The target is the Coenzyme Q-binding protein COQ10 START domain-containing protein from a SAR86 cluster bacterium.

Target sequence: MPSNFNYEEFIAKDSKEVFELISNFEDYKNFLPGCTDSEILSRTKDYDIGRLNFNFFNKDYFIESRNSKMPTELNIKQLKGPFNSLDASWKVVEKDLGCLVIFSVEFNAPILLRPFMQQSLIDTFASKFISAFLKKVS

Starting nanobody, numbered sequentially along the chain: DVQLVESGGGLVQPGGSLRLSCAASESTFRFRTMAWYRQGPGEQRELVAVIGTLGSTVYADSVKGRFTISRDNAKNMVYLLMSNLRPEDTAVYYCNRLENGPWGQGTQVTVSS

Here is the predicted structure of the unmutated complex.
């Protein structure tokens, strides 16, 4: 069953500075909830292959992704991982007094992951993610 | 699509107060920054106040100390409490998701003696 999460946050900082923080994929282990490692496996002109490791409830997971970076947008598409599909997008839009950060993820969880897809757990993860993100960009 | 309906405007004397309301129809309201804008006669629309997803606020210099933005995520509402109103605050007031449209009809605030 497809699911999505859409998040928009105004940040009273320069848009280029915020996008540099967001696009530093190798720093994700320092802010994403449950993330234990983050690295770039290969780099090309048009995209990178990235890997994120997670630990949830003493179980290890990973996501390998195709990361496509544009001047104000970063797209992350799962190539290998526990979801049937996962597509995430960061955009940063210049605004008066700062910028607007737009984060979207669409995902389809298999039956194996359904216990983790309860709304209360998704809301908890979303709250932790938002808090960590605001700390990172502040 | 998202529908935003502004209300609460009116005619008020200088020094008076008004409270504007914005009703949003979107179920994911709590994950979005919200803002109030205004457009005075013959002027471009300007940003007045912003409220983030966890309640942080930013104000234009012209309204700092006089206006307060707030939100009620349970009711999908954003508010703008305007105090010590001045004639230069006369404008149509709009709420938005900090996007460049689409805009609602807005609510007129007129400050005149």
């Amino acid at each position: 069953m497809p699911s999505n999460f859409n998040y928009e946050e105004f940040i009273a900082k320069d848009s280029k500075e915020v996008f540099e923080l967001i696009s530093n994929f190798e720093d994700y282990k320092n802010f994403l909830p449950g993330c234990t490692d983050s690295e770039i496996l290969s780099r090309t002109k048009d995209y990178d292959i990235g890997r994120l490791n997670f630990n949830f409830f003493n179980k290890d997971y990973f996501i390998e992704s195709r990361n496509s970076k544009m001047p104000t947008e970063l797209n992350i598409k799962q190539l290998k991982g526990p979801f049937n599909s996962l597509d995430a997008s960061w955009k940063v839009v210049e605004k008066d007094l700062g910028c607007l950060v737009i984060f979207s993820v669409e995902f389809n969880a298999p039956i194996l992951l359904r216990p983790f897809m309860q709304q209360s757990l998704i809301d908890t993860f979303a709250s932790k993610f938002i808090s960590a993100f605001l700390k990172k960009v502040s | 699509d998202v529908q935003l309906v502004e209300s609460g405007g009116g005619l008020v004397q200088p020094g008076g107060s008004l409270r504007l309301s914005c009703a949003a129809s979107e179920s994911t309201f709590r994950f979005r920054t919200m803002a109030w804008y205004r457009q005075g006669p013959g002027e471009q629309r300007e940003l007045v106040a912003v409220i983030g997803t966890l309640g942080s606020t930013v104000y234009a210099d012209s309204v700092k100390g006089r206006f307060t933005i707030s939100r009620d995520n349970a009711k999908n509402m954003v508010y703008l409490l305007m105090s010590n109103l001045r004639p230069e605050d006369t404008a149509v007031y709009y709420c938005n998701r900090l996007e460049n449209g689409p805009w609602g009809q807005g609510t007129q605030v007129t400050v005149s003696s």

All structures and binding outcomes here are computed rather than measured.

## Mutant 1: L98I

Is the nanobody's L98I mutant predicted to retain less affinity than its parent, the best design so far?

Result: No, it is predicted to retain about the same. In CDR3, L98 packs against target F10, K95 and L100, and its backbone hydrogen-bonds to K95. Isoleucine keeps all three packing partners, though that bond goes, as does binder R32's packing against target E8. A similar aliphatic side chain seems to serve equally well. The starting design remains the parent.

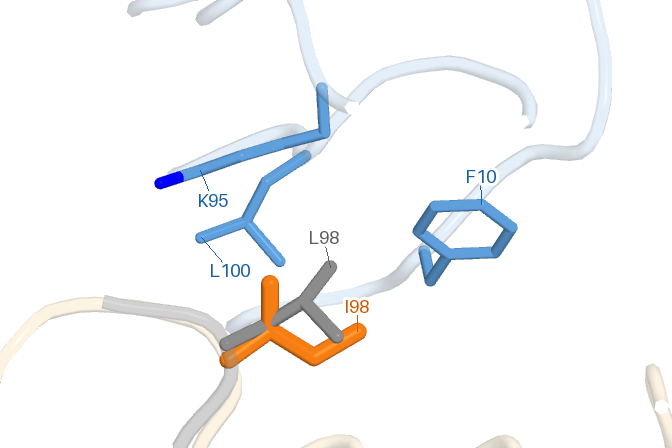
L98I, with the old side chain in gray, the new one in orange and target F10, K95 and L100 in blue. Throughout, dashed lines are the polar contacts of just the one model drawn; the text follows the consensus of the predictions, so the two can differ.

## Mutant 2: L98Y

Does L98Y compromise predicted recognition of the target?

Result: Yes, modelled recognition is compromised. Tyrosine touches the same residues as leucine but loses the backbone bond to target K95. Elsewhere, binder F31 shifts from target A126 and I130 toward D123, binder T33 loses its hydrogen bond to target E9, and binder T53 gains one to target Y7. The larger ring may nudge the nanobody out of position.

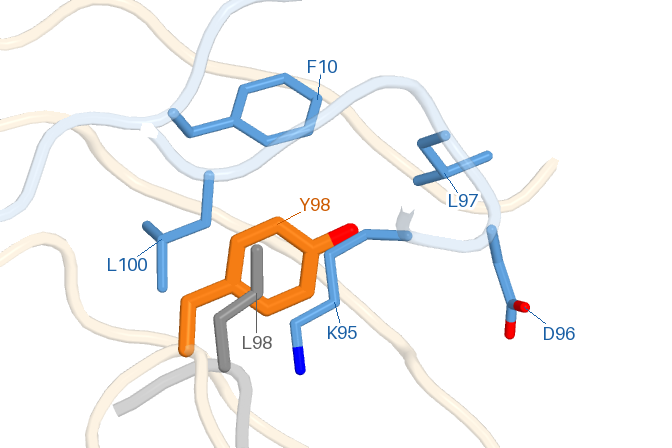
L98Y beside target F10, K95, L97 and L100.

## Mutant 3: E99F

Is E99F expected to make the nanobody a weaker binder?

Result: Yes, far weaker by prediction. In the parent, CDR3 residue E99 lies near target E8, which is also negative. Phenylalanine removes that potential repulsion, yet the mutant has no reliable bound structure. A bulky hydrophobic ring may be a poor fit beside this charged patch.

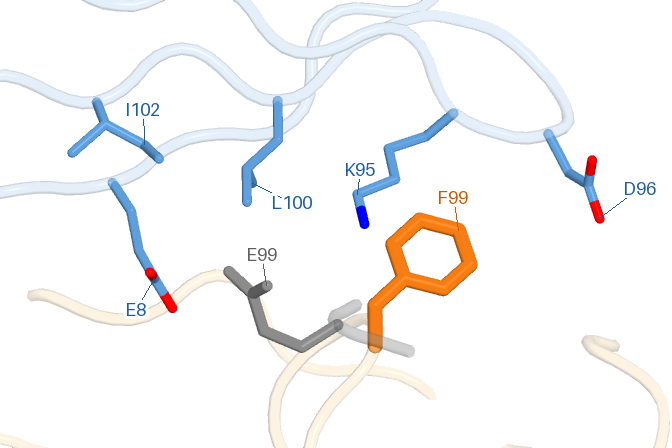
E99F near target E8, K95 and L100.

## Mutant 4: L98Q

Does L98Q undermine the parent's predicted hold on the target?

Result: Yes, it severely undermines the modelled hold. Glutamine keeps the packing against target F10 and the backbone bond to K95, but no longer packs against K95 or L100. Binder F31 and T33 change contacts as in L98Y, while framework L47 meets target L97. A polar amide probably cannot replace leucine on this largely nonpolar surface.

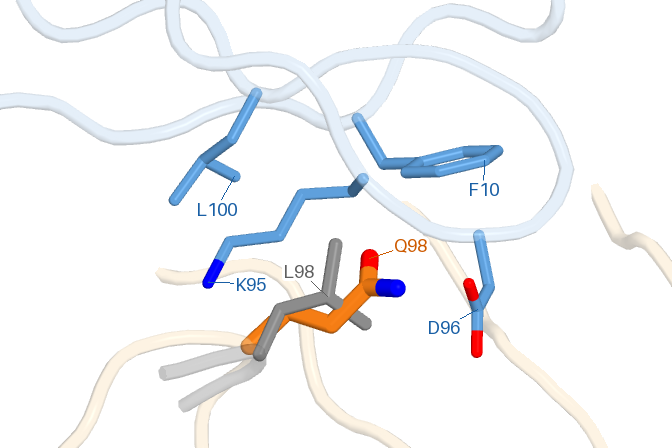
L98Q with target F10, K95 and L100.

## Mutant 5: G52A

Is the G52A mutant predicted to lose or gain affinity relative to the parent?

Result: It loses predicted affinity. Glycine and alanine at this CDR2 position both only graze target E9, so the contacts do not explain the loss. The loop may depend on glycine's small size or backbone freedom.

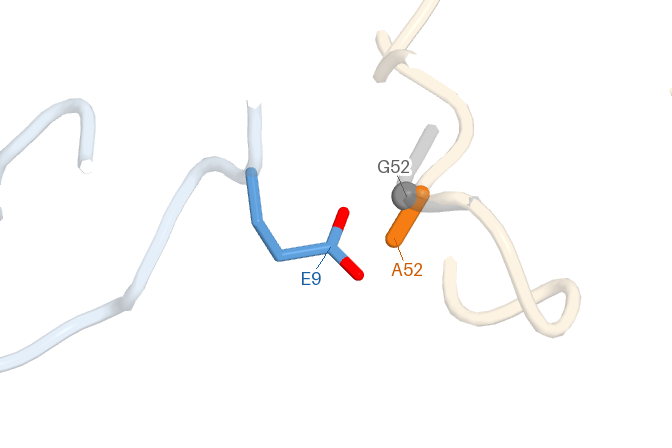
G52A next to target E9.

## Mutant 6: L54P

Does the L54P mutant retain less computed affinity than the parent?

Result: Yes, it is predicted to retain far less. L54 in CDR2 rests against I130 and L134, two hydrophobic residues on a target helix. With proline, no dependable binding arrangement emerges. Its short ring may fail to reach the helix, and its constrained backbone may reshape the loop.

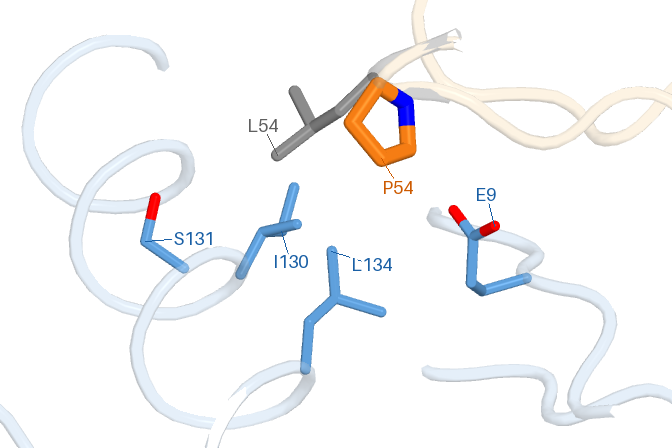
L54P with target E9, I130, S131 and L134.

## Mutant 7: T33I

Is T33I expected to compromise recognition of the target?

Result: Yes, predicted recognition suffers badly. T33 in CDR1 lies along a target strand, pairing backbones with E8, hydrogen-bonding to E9 and to the E8 and F10 backbones, and packing against E9 and F10. Isoleucine packs against all three but keeps only a backbone bond to E8.

Binder F31 also loses its backbone pairing with target E8 and its packing against Y7 and A126. New contacts from binder L47 and T53 do not compensate. Replacing a hydroxyl with extra hydrocarbon probably disrupts the close fit along the strand.

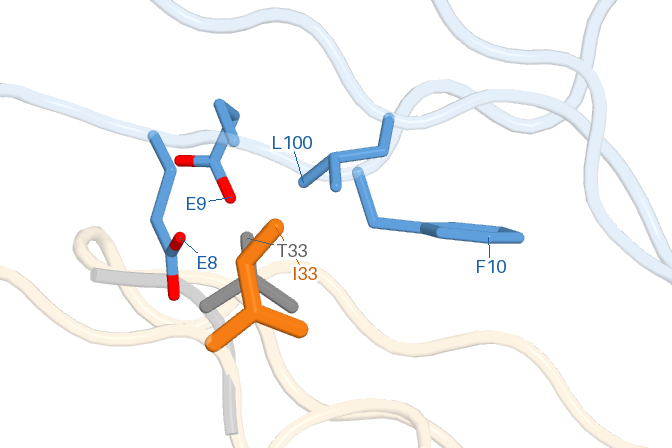
T33I alongside target E8, E9, F10 and L100.

## Mutant 8: V58G

Does V58G make the nanobody a weaker binder in the predictions?

Result: Yes, modelled binding is weaker. V58 in CDR2 packs against target F10, whereas glycine hardly reaches F10 or L97. Binder F31 again shifts toward target D123, binder R32 bonds to the target N6 backbone, and binder T33 trades its bond to target E9 for packing against L100. A side chain here seems to help seat the nanobody against F10.

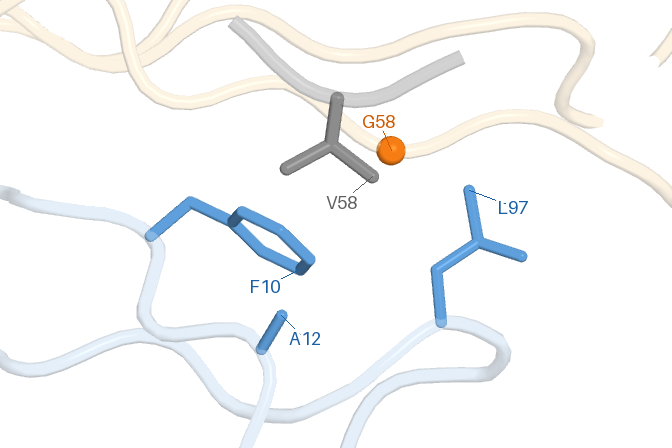
V58G facing target F10, A12 and L97.

## Mutant 9: T28G

Is T28G predicted to undermine what the parent already does well?

Result: No, it builds on it, improving predicted binding. Neither threonine nor glycine at this CDR1 position makes lasting contact with the target, and binder T33 even loses its hydrogen bond to target E9. The contacts do not account for the gain, though glycine might let the loop settle more comfortably. The T28G mutant becomes the parent.

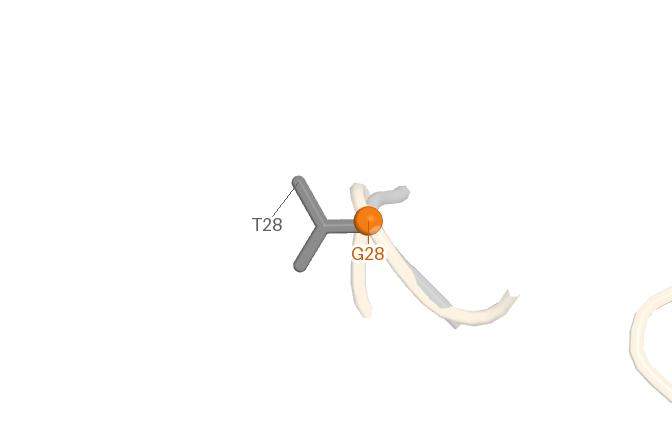
T28G, with no target residue close enough to be drawn.

## Mutant 10: E99S

Does the E99S mutant lose or gain predicted affinity relative to the parent?

Result: Neither, as computed affinity stays about level. Serine replaces the like-charge encounter with target E8 with a hydrogen bond, and binder L98 regains packing against target K95, which the current parent lacks. Both changes look helpful, but the original repulsion may cost little. The position tolerates a small polar residue, unlike phenylalanine, and the parent keeps E99.

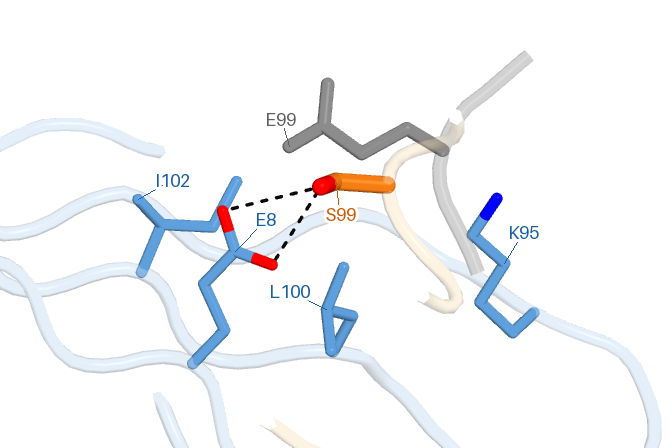
E99S near target E8, K95 and L100.

## Mutant 11: R97K

Is the R97K mutant expected to retain less affinity than the parent?

Result: Yes, much less is predicted. R97 in CDR3 forms a salt bridge with target E8. Lysine keeps the positive charge but scarcely contacts E8, and the return of binder T33's bond to target E9 does not make up for it. Arginine's longer reach and broad guanidinium group appear to be needed.

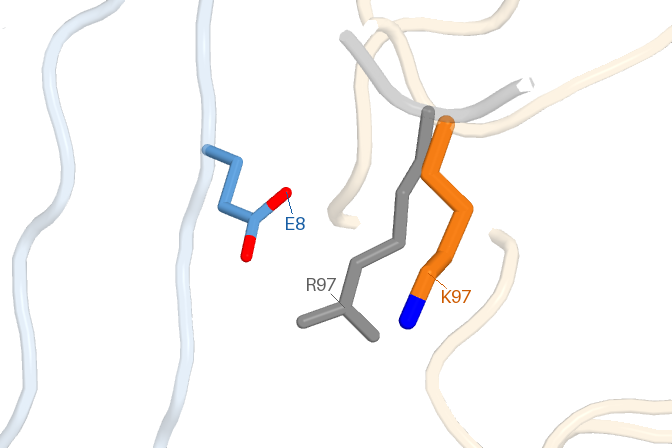
R97K opposite target E8.

## Mutant 12: F31Y

Does F31Y compromise modelled recognition of the target?

Result: No, predicted recognition is essentially unaffected. F31 in CDR1 packs against F5 and Y7 on the target's strand and A126 and I130 on its helix, while pairing backbones with E8. Tyrosine preserves all of this and adds a hydrogen bond to target D123, and binder T33 regains its bond to target E9. The shared ring probably does the main work, with new bonds offset by the cost of shedding water. The parent keeps F31.

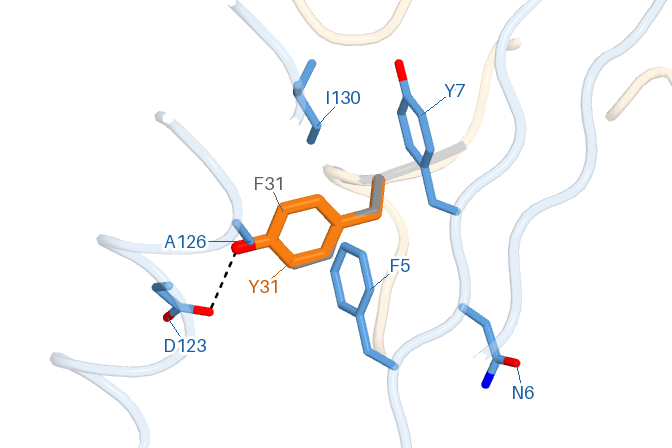
F31Y among target F5, Y7, D123, A126 and I130.

## Mutant 13: R32G

Is R32G predicted to make the nanobody a weaker binder?

Result: Yes, modelled binding is much weaker. R32 in CDR1 both packs against target E8 and forms a salt bridge with it. Glycine can do neither, and the mutant's placement on the target becomes uncertain. Added flexibility may also unsettle binder F31 and T33, whose backbones pair with the target strand.

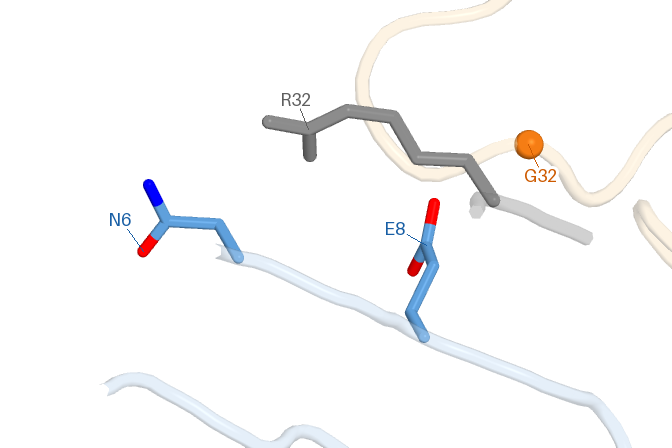
R32G beside target N6 and E8.

## Mutant 14: L54F

Does L54F undermine the parent's computed fit to the target?

Result: Yes, the predicted fit deteriorates sharply. Leucine packs against target I130 and L134, but phenylalanine yields no trustworthy complex despite also being hydrophobic. Together with L54P, this suggests that the helix surface needs a particular size and shape, which neither ring supplies.

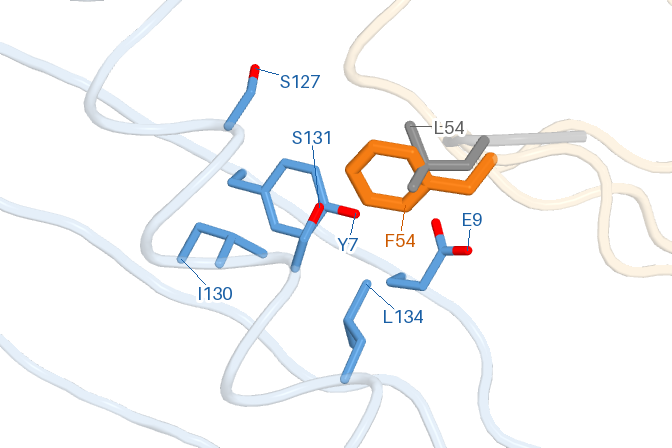
L54F with target Y7, E9, I130 and L134.

## Mutant 15: L98D

Is the L98D mutant expected to lose or gain affinity relative to the parent?

Result: It loses a great deal of predicted affinity. The parent's L98 packs against target F10 and L100 and bonds through its backbone to K95. Aspartate might in principle attract that lysine, but no convincing bound arrangement appears. As with glutamine, a polar group probably suits the nonpolar patch poorly, and burying a charge would cost more still.

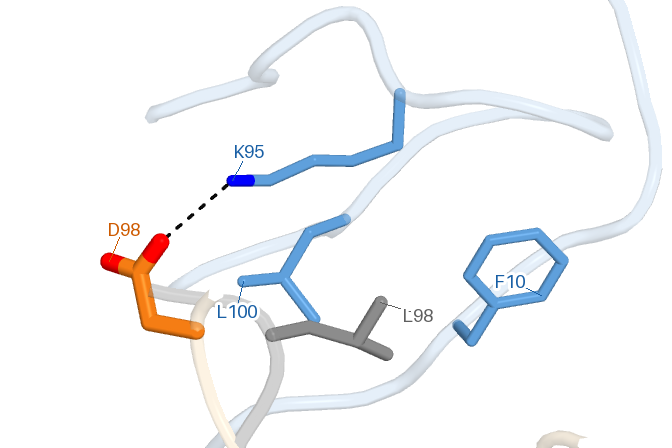
L98D near target F10, K95 and L100.

## Mutant 16: R97S

Does the R97S mutant retain less predicted affinity than the parent?

Result: Yes, its computed affinity is far lower. Serine lacks the charge and length behind R97's salt bridge to target E8, and the mutant cannot be placed reliably on the target. With lysine also faring poorly, the position seems to depend on arginine's geometry as well as its charge.

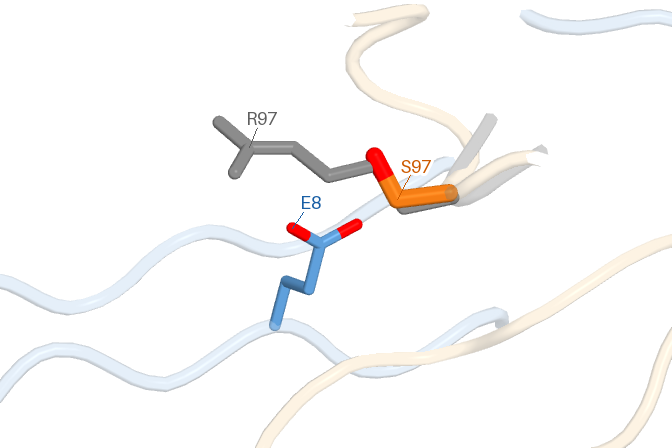
R97S across from target E8.

## Mutant 17: V58T

Is V58T predicted to compromise recognition of the target?

Result: No, modelled recognition improves. In the current parent, V58 packs against target F10 and L97, and threonine does the same. It keeps the branched shape that glycine lacks while exchanging a methyl for a hydroxyl. The unchanged contacts leave the gain unexplained, although the hydroxyl may suit a partly exposed site. This mutant, carrying T28G and V58T, becomes the parent.

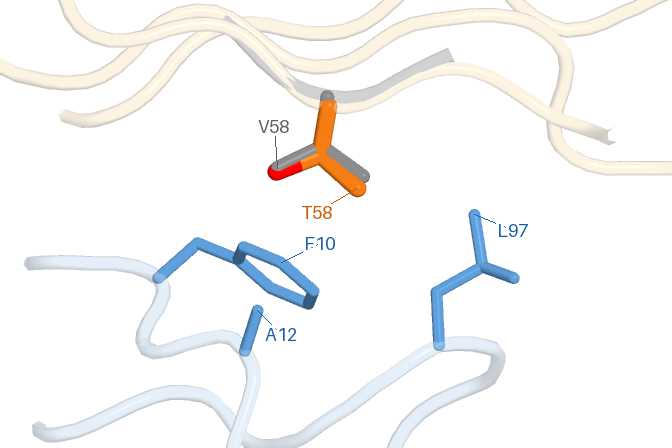
V58T with target F10, A12 and L97.

## Mutant 18: T33S

Is T33S expected to make the nanobody a weaker binder?

Result: No, it is predicted to be a stronger one. Serine keeps the backbone pairing with target E8, the bond to the F10 backbone and the packing against E9 and F10. It gives up threonine's additional bond to the E8 backbone and restores the one to E9. That restored bond may not be the whole explanation, since it also returns in F31Y without benefit. Given the loss with isoleucine, a small hydroxyl-bearing side chain seems to fit best. T33S is kept.

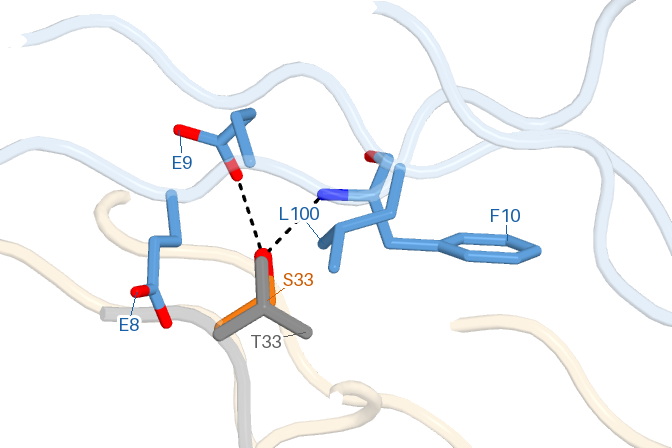
T33S alongside target E8, E9, F10 and L100.

## What the target wants from a binder

The best design combines T28G, T33S and V58T. Its predicted binding is far better than that of the starting nanobody, and its interface is modelled with confidence.

Final sequence: DVQLVESGGGLVQPGGSLRLSCAASESGFRFRSMAWYRQGPGEQRELVAVIGTLGSTTYADSVKGRFTISRDNAKNMVYLLMSNLRPEDTAVYYCNRLENGPWGQGTQVTVSS

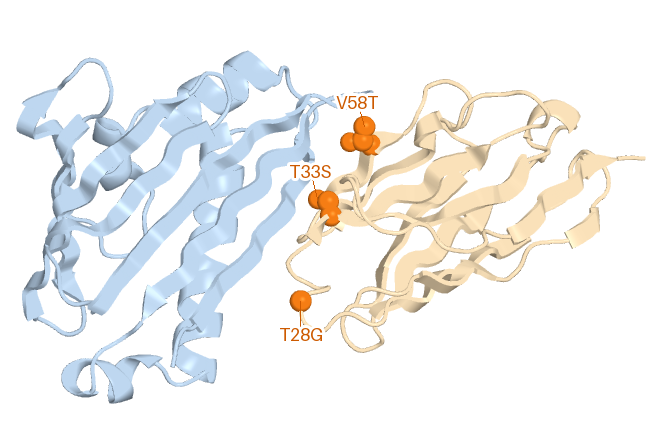
The final complex, with the target in pale blue, the binder in pale orange and the side chains that differ from the start as orange spheres.

The predictions favor a nanobody that lies closely along the target strand from F5 to F10. Binder positions 31 and 33 pair backbones with target E8, while binder R32 and R97 form salt bridges to it. Position 31 takes phenylalanine or tyrosine, bridging strand and helix, and position 33 does best with serine. Binder R30 pairs with target D123, V50 packs against target F10, T53 engages target Y7 and E9, and L47 meets target D96 and L97, though none of these four is tested by mutation.

Around that strand, the predictions favor medium-sized side chains on the binder: leucine at 54 against target I130 and L134, leucine or isoleucine at 98 against target F10 and L100, and threonine at 58 against target F10 and L97. Glycine is preferred at 28 and 52, for reasons the contacts do not reveal, and position 99 accepts glutamate or serine.

The predictions argue against replacing binder R32 or R97, even with lysine at 97. They also disfavor isoleucine at 33, proline at 54, glycine at 58, polar or acidic residues at 98, and aromatic rings at 54, 98 or 99.